The target is an EthD domain-containing protein from bacteria.

Target sequence: MARLLVMYRTPEDGTAFDRHYADTHIGLAAKMPGLRSYEISEGAVATPGGPADYRLVAILRFDDMAALKAALSSPEGQAAVEDVGRFATGGVDIYMFDDRPAQA

Starting minibinder sequence: SSPAERREGREEAASARKLKEMKSRQLRRVPEGGGLTEEDAEAALRAIMEEAVRRHPKLRSLFEMVFEVFLEDVQAAIRAQ

Structure prediction before any mutation:
Amino acid sequence: MARLLVMYRTPEDGTAFDRHYADTHIGLAAKMPGLRSYEISEGAVATPGGPADYRLVAILRFDDMAALKAALSSPEGQAAVEDVGRFATGGVDIYMFDDRPAQA
Amino acid sequence: SSPAERREGREEAASARKLKEMKSRQLRRVPEGGGLTEEDAEAALRAIMEEAVRRHPKLRSLFEMVFEVFLEDVQAAIRAQ
């Protein structure tokens, strides 16, 4: 499997962020071809020592890295990427990686 | 939201769109340009990415992701000719 991990840093306006993400961004991202799952954090993002400097963490799964990259290249993926610039005012940290079950 | 915040958001989206347009332009050149190299395509895409980052440094991860994906597409097209 492959994962796209998107961590949105604390925005200038959290209420505006939440509204745009729920009303617009999720729908754009959910249209990406090959998307197998799309999960987002609920409530505060924490560290052991207190709140993290992130508003929302999104985890998207694809069959493999090629499928993930094809999704990002697609018209649907490009629409989602372009939309990030409209609401991610605090910035964003993005990681892509292959994953496997940790040994049974 | 204020008019300035709406303009800033549109400018950030426009930067991602510039990378998309550069990828499209490079892909159109592959059938025509016998001298186009992977190095030349990378340099062109990187220049656009670095300008986008300069304008919106908080979105570096976004622009780097788009650059990598687009570069891979253009490189594959060049290798196929």

All structures here are modelled, and every effect on binding is a computational judgement of the predicted interface rather than a measurement.

Is the L59R mutant a better binder, a worse binder or equivalent? It is predicted to be far worse, so the starting design remains the template. Binder L59 sits in a loop and only grazes target G85, A88, G91 and V92. With arginine there, the binder cannot be placed reliably, perhaps because a long, charged side chain does not suit this patch of small, uncharged residues.

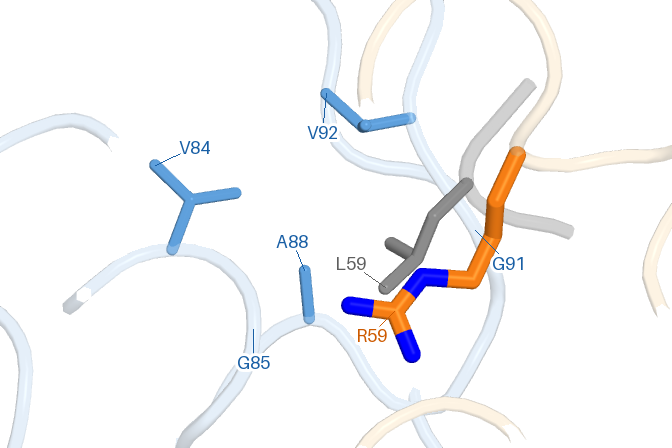
Binder mutation L59R, with the old side chain in gray, the new one in orange, and target V84, G85, A88, G91 and V92 in blue. The close-ups each come from a single predicted structure, whose polar contacts are dashed; some don't hold up in repeat predictions, and the text doesn't count them.

Does K58Y favour or disfavour binding to the target? It is predicted to disfavour it. In the binder's loop, K58 rests against target G90 and shares a backbone hydrogen bond with target V92. Tyrosine trades both for contact with target G91, and binder A16 parts from target E82. A bulky ring may be hard to seat against this target loop.

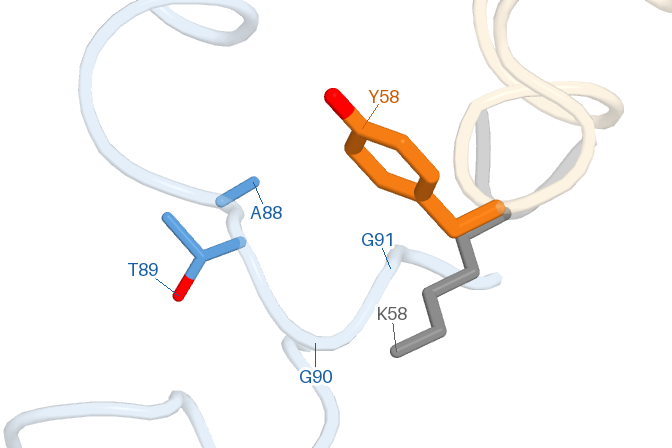
Binder mutation K58Y beside target A88, T89, G90 and G91.

What does F70Y do to affinity for the target? It raises predicted affinity, and this mutant becomes the template. Either ring, projecting from the binder's third helix, lies against target Q78, but with tyrosine, binder K23 gains a hydrogen bond to the backbone of target S73. The added hydroxyl plausibly suits these polar surroundings while preserving the ring's packing.

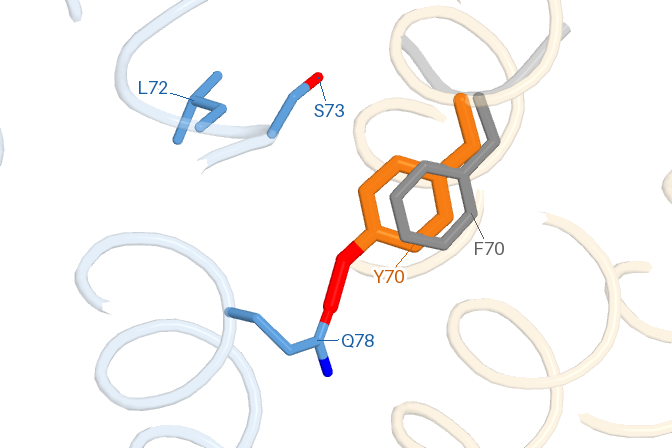
Binder mutation F70Y with target L72, S73 and Q78.

If we make R17H, do we lose affinity? Yes, predicted affinity falls sharply. R17, in the binder's first helix, lies along target E82 and forms a salt bridge with it. Histidine holds no stable contact, and binder V66 also loses touch with target V81. Being shorter and mostly neutral, histidine probably cannot replace arginine's reach or charge.

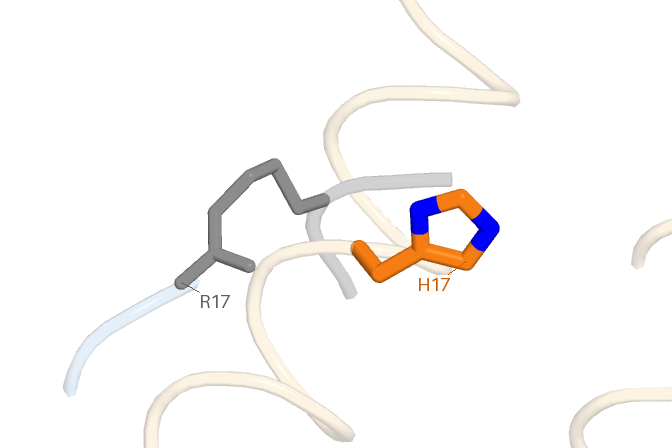
Binder mutation R17H, with the old binder overlaid on the new pose and no target residue near enough to draw.

Does M65D give a better, worse or equivalent binder? A far worse one, by prediction. M65, in the binder's third helix, nestles among target L72, I94 and M96, whereas aspartate touches only I94. The binder shifts: its H56 and L59 gain contacts, while its E12 and R17 stop packing against target G85 and E82. The likely cause is a charge placed in a hydrophobic patch.

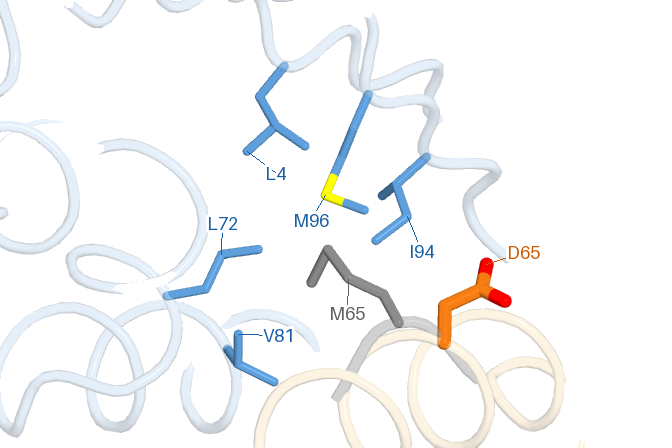
Binder mutation M65D among target L4, L72, V81, I94 and M96.

Is binding favoured or disfavoured by K58R? Neither, as predicted, so the template keeps lysine. Arginine preserves the contacts with target G90 and V92, adding a salt bridge to target E12 and a hydrogen bond to the backbone of target T89. Meanwhile, binder A16 loses contact with target E82. Extra contacts at one position need not improve the whole interface.

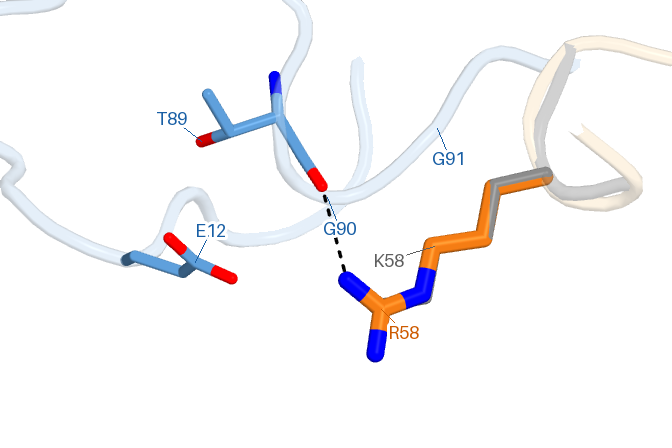
Binder mutation K58R with target E12, T89, G90 and G91.

How does M65E affect affinity? It lowers predicted affinity steeply. Glutamate keeps target I94 but gives up methionine's contacts with target L72 and M96. The binder again shifts, and its E12, A16 and K23 each lose a contact. Since the longer acid fails as aspartate does, this site appears to need a nonpolar side chain.

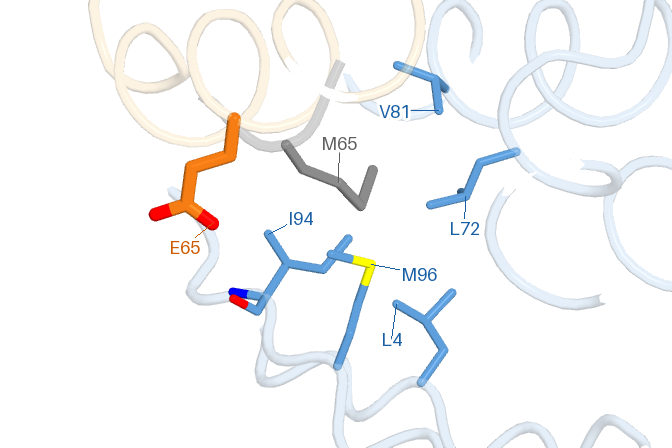
Binder mutation M65E among target L4, L72, V81, I94 and M96.

Do we lose affinity with K58F? Yes, the predicted loss is large. Phenylalanine retains the backbone hydrogen bond to target V92 but leaves target G90. Binder R17 also stops packing against target E82, and binder K23 loses its bond to the backbone of target S73. Together with K58Y, this suggests that an aromatic ring here unsettles contacts well beyond the loop.

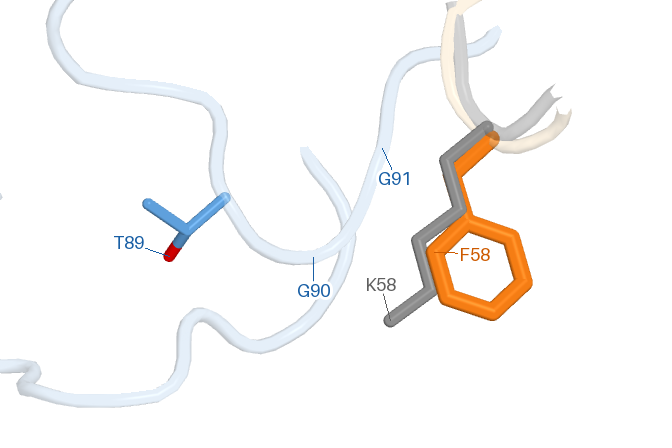
Binder mutation K58F beside target T89, G90 and G91.

Is K20A better, worse or equivalent as a binder? It is predicted to be better, and joins F70Y in the template. In the binder's first helix, alanine touches target Q78 just as lysine does. Elsewhere, binder A13 gains contact with target E82, and binder K23 gains a hydrogen bond to target S73. The smaller side chain may let this helix settle more snugly.

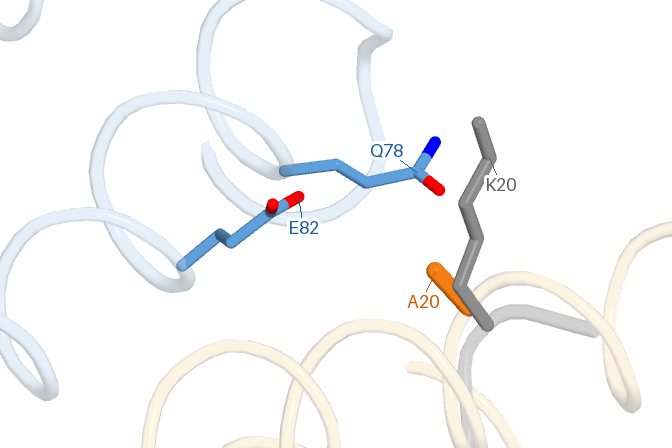
Binder mutation K20A with target Q78 and E82.

Does the reversion Y70F favour or disfavour binding? It disfavours predicted binding, so tyrosine stays. In the current template, binder Y70 contacts both S73 and Q78 of the target, while phenylalanine reaches only Q78. The two side chains differ by just a hydroxyl, which supports the idea that this group is useful beside polar target residues.

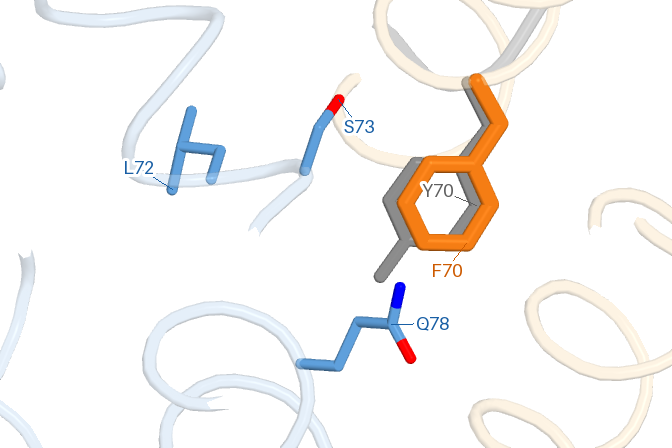
Binder mutation Y70F with target L72, S73 and Q78.

What happens to affinity with D73E? It is predicted to stay about the same, and the template is unchanged. At this position in the binder's third helix, either acid forms a hydrogen bond with target S73. The contact apparently tolerates an extra methylene group without profiting from it.

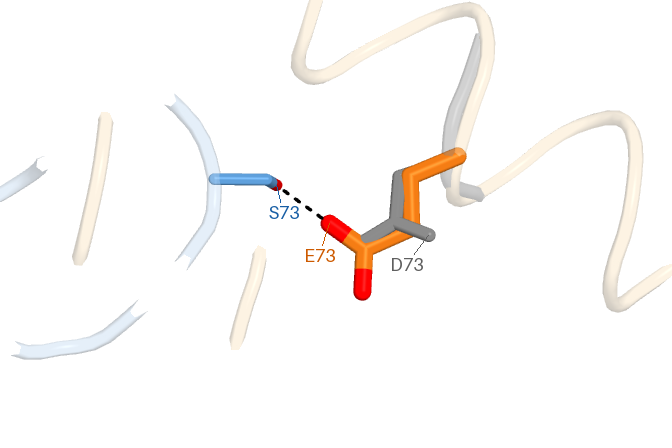
Binder mutation D73E next to target S73.

If we make K58S, does affinity fall? No, predicted affinity is roughly kept, though the mutation is not carried forward. Serine gives up contact with target G90 but preserves the backbone hydrogen bond to target V92. Lysine's charge and length therefore seem dispensable, and loss of the G90 contact alone is unlikely to explain the aromatic mutants.

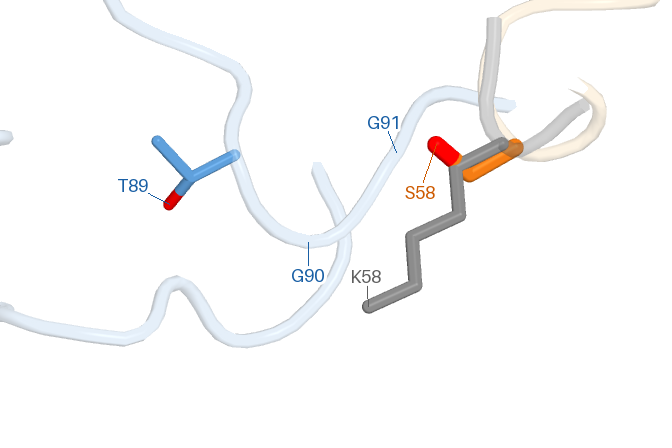
Binder mutation K58S beside target T89, G90 and G91.

Does K58Q make the binder better, worse or equivalent? About equivalent, by prediction, so lysine again stays. Glutamine maintains the contact with target G90 and the backbone bond to target V92, and also touches target G91. This loop position seems to accept polar side chains of quite different lengths.

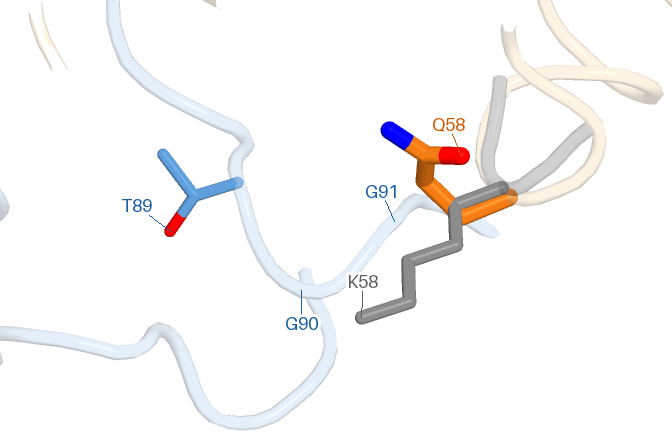
Binder mutation K58Q beside target T89, G90 and G91.

Does L62M help or hinder binding? It is predicted to do neither, and the template keeps leucine. From the binder's third helix, both side chains lie against target V81, V84 and I94, although binder S61 stops packing against I94 in the mutant. One medium-sized hydrophobic residue seems able to stand in for another here.

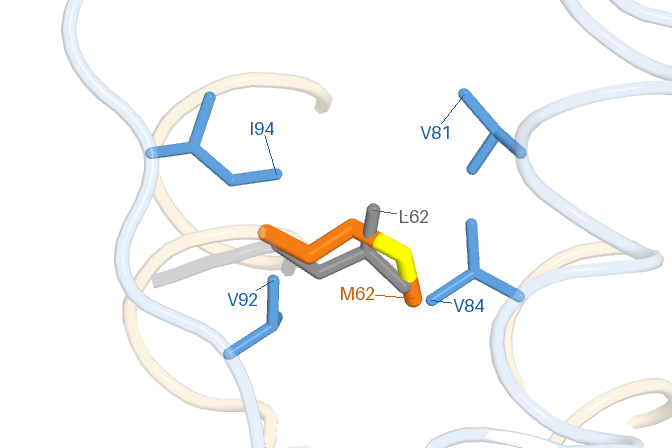
Binder mutation L62M among target V81, V84, V92 and I94.

What does V69F do to affinity? It lowers predicted affinity. Binder V69, in the third helix, contacts target K69 and L72, and phenylalanine extends this to target L68 and M96. However, binder K23 loses a hydrogen bond to target S73, while binder S61 loses its contact with target D93 and its bond to the backbone of target I94. The larger ring may win its contacts by displacing others.

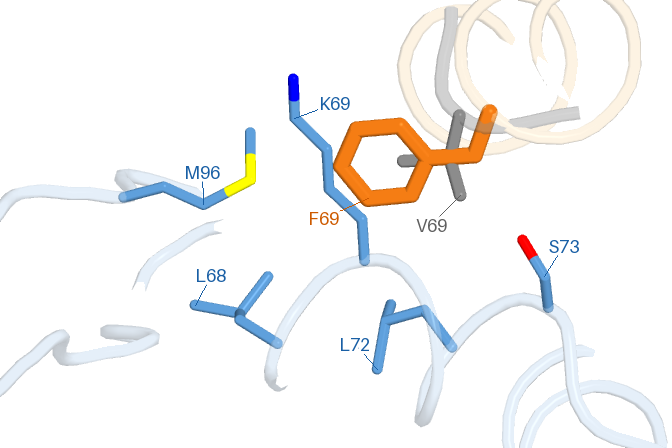
Binder mutation V69F with target L68, K69, L72, S73 and M96.

If we make E12A in the binder, do we lose affinity? No, we are predicted to gain it, and this mutant becomes the template. Both side chains, in the first helix, rest against target G85, and binder S1 now makes a backbone hydrogen bond to target D13. Glycine offers no charged partner, so a small nonpolar residue may be the more comfortable neighbour.

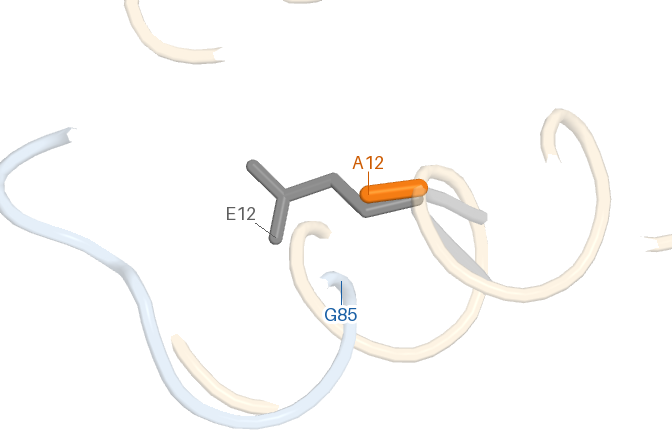
Binder mutation E12A next to target G85.

Is the A13N mutant a better, worse or equivalent binder? It is predicted to be worse. A13, in the binder's first helix, touches target E82 and R86, but asparagine keeps only E82. Binder A12 parts from target G85 and binder S1 from target D13, although binder V69 gains contact with target S73. The larger, polar side chain probably disturbs the close fit of this helix.

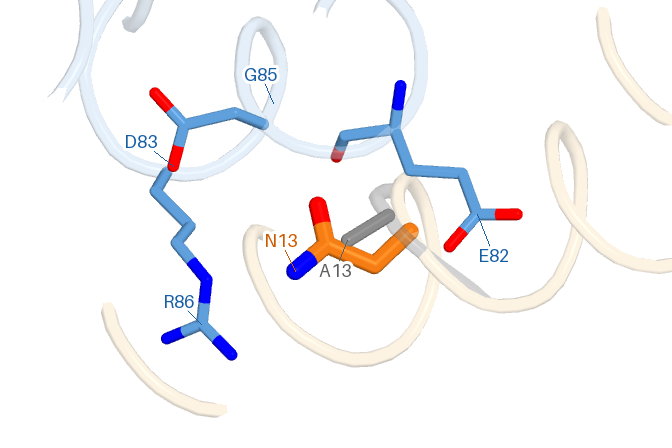
Binder mutation A13N with target E82, D83, G85 and R86.

The best design overall is E12A/K20A/F70Y, which has a confidently modelled interface and is predicted to bind far better than the starting design.

Final sequence: SSPAERREGREAAASARKLAEMKSRQLRRVPEGGGLTEEDAEAALRAIMEEAVRRHPKLRSLFEMVFEVYLEDVQAAIRAQ

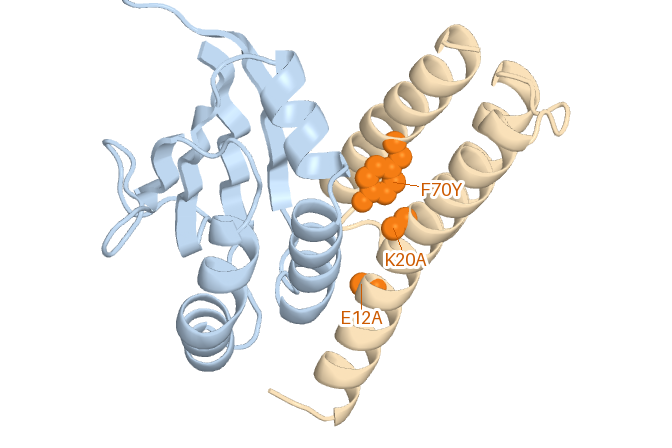
The whole final complex, with the target in pale blue, the binder in pale orange and the side chains of E12A/K20A/F70Y as orange spheres.

Against this target, the predictions favour a hydrophobic face on the binder's third helix: leucine or methionine at 62 against target V81, V84 and I94, methionine at 65 against target L72, I94 and M96, and a compact valine at 69. Beside target S73 and Q78, they prefer tyrosine to phenylalanine at binder position 70, and accept either acid at 73. Along the binder's first helix, they favour alanine at 12, 13 and 20, with arginine at 17 to pair with target E82. Binder position 58 bonds to target V92 through its backbone and takes lysine, arginine, serine or glutamine about equally well.

The binder changes to avoid, according to the predictions, are an acid at 65, arginine at 59, histidine at 17, asparagine at 13, an aromatic ring at 58 and phenylalanine at 69.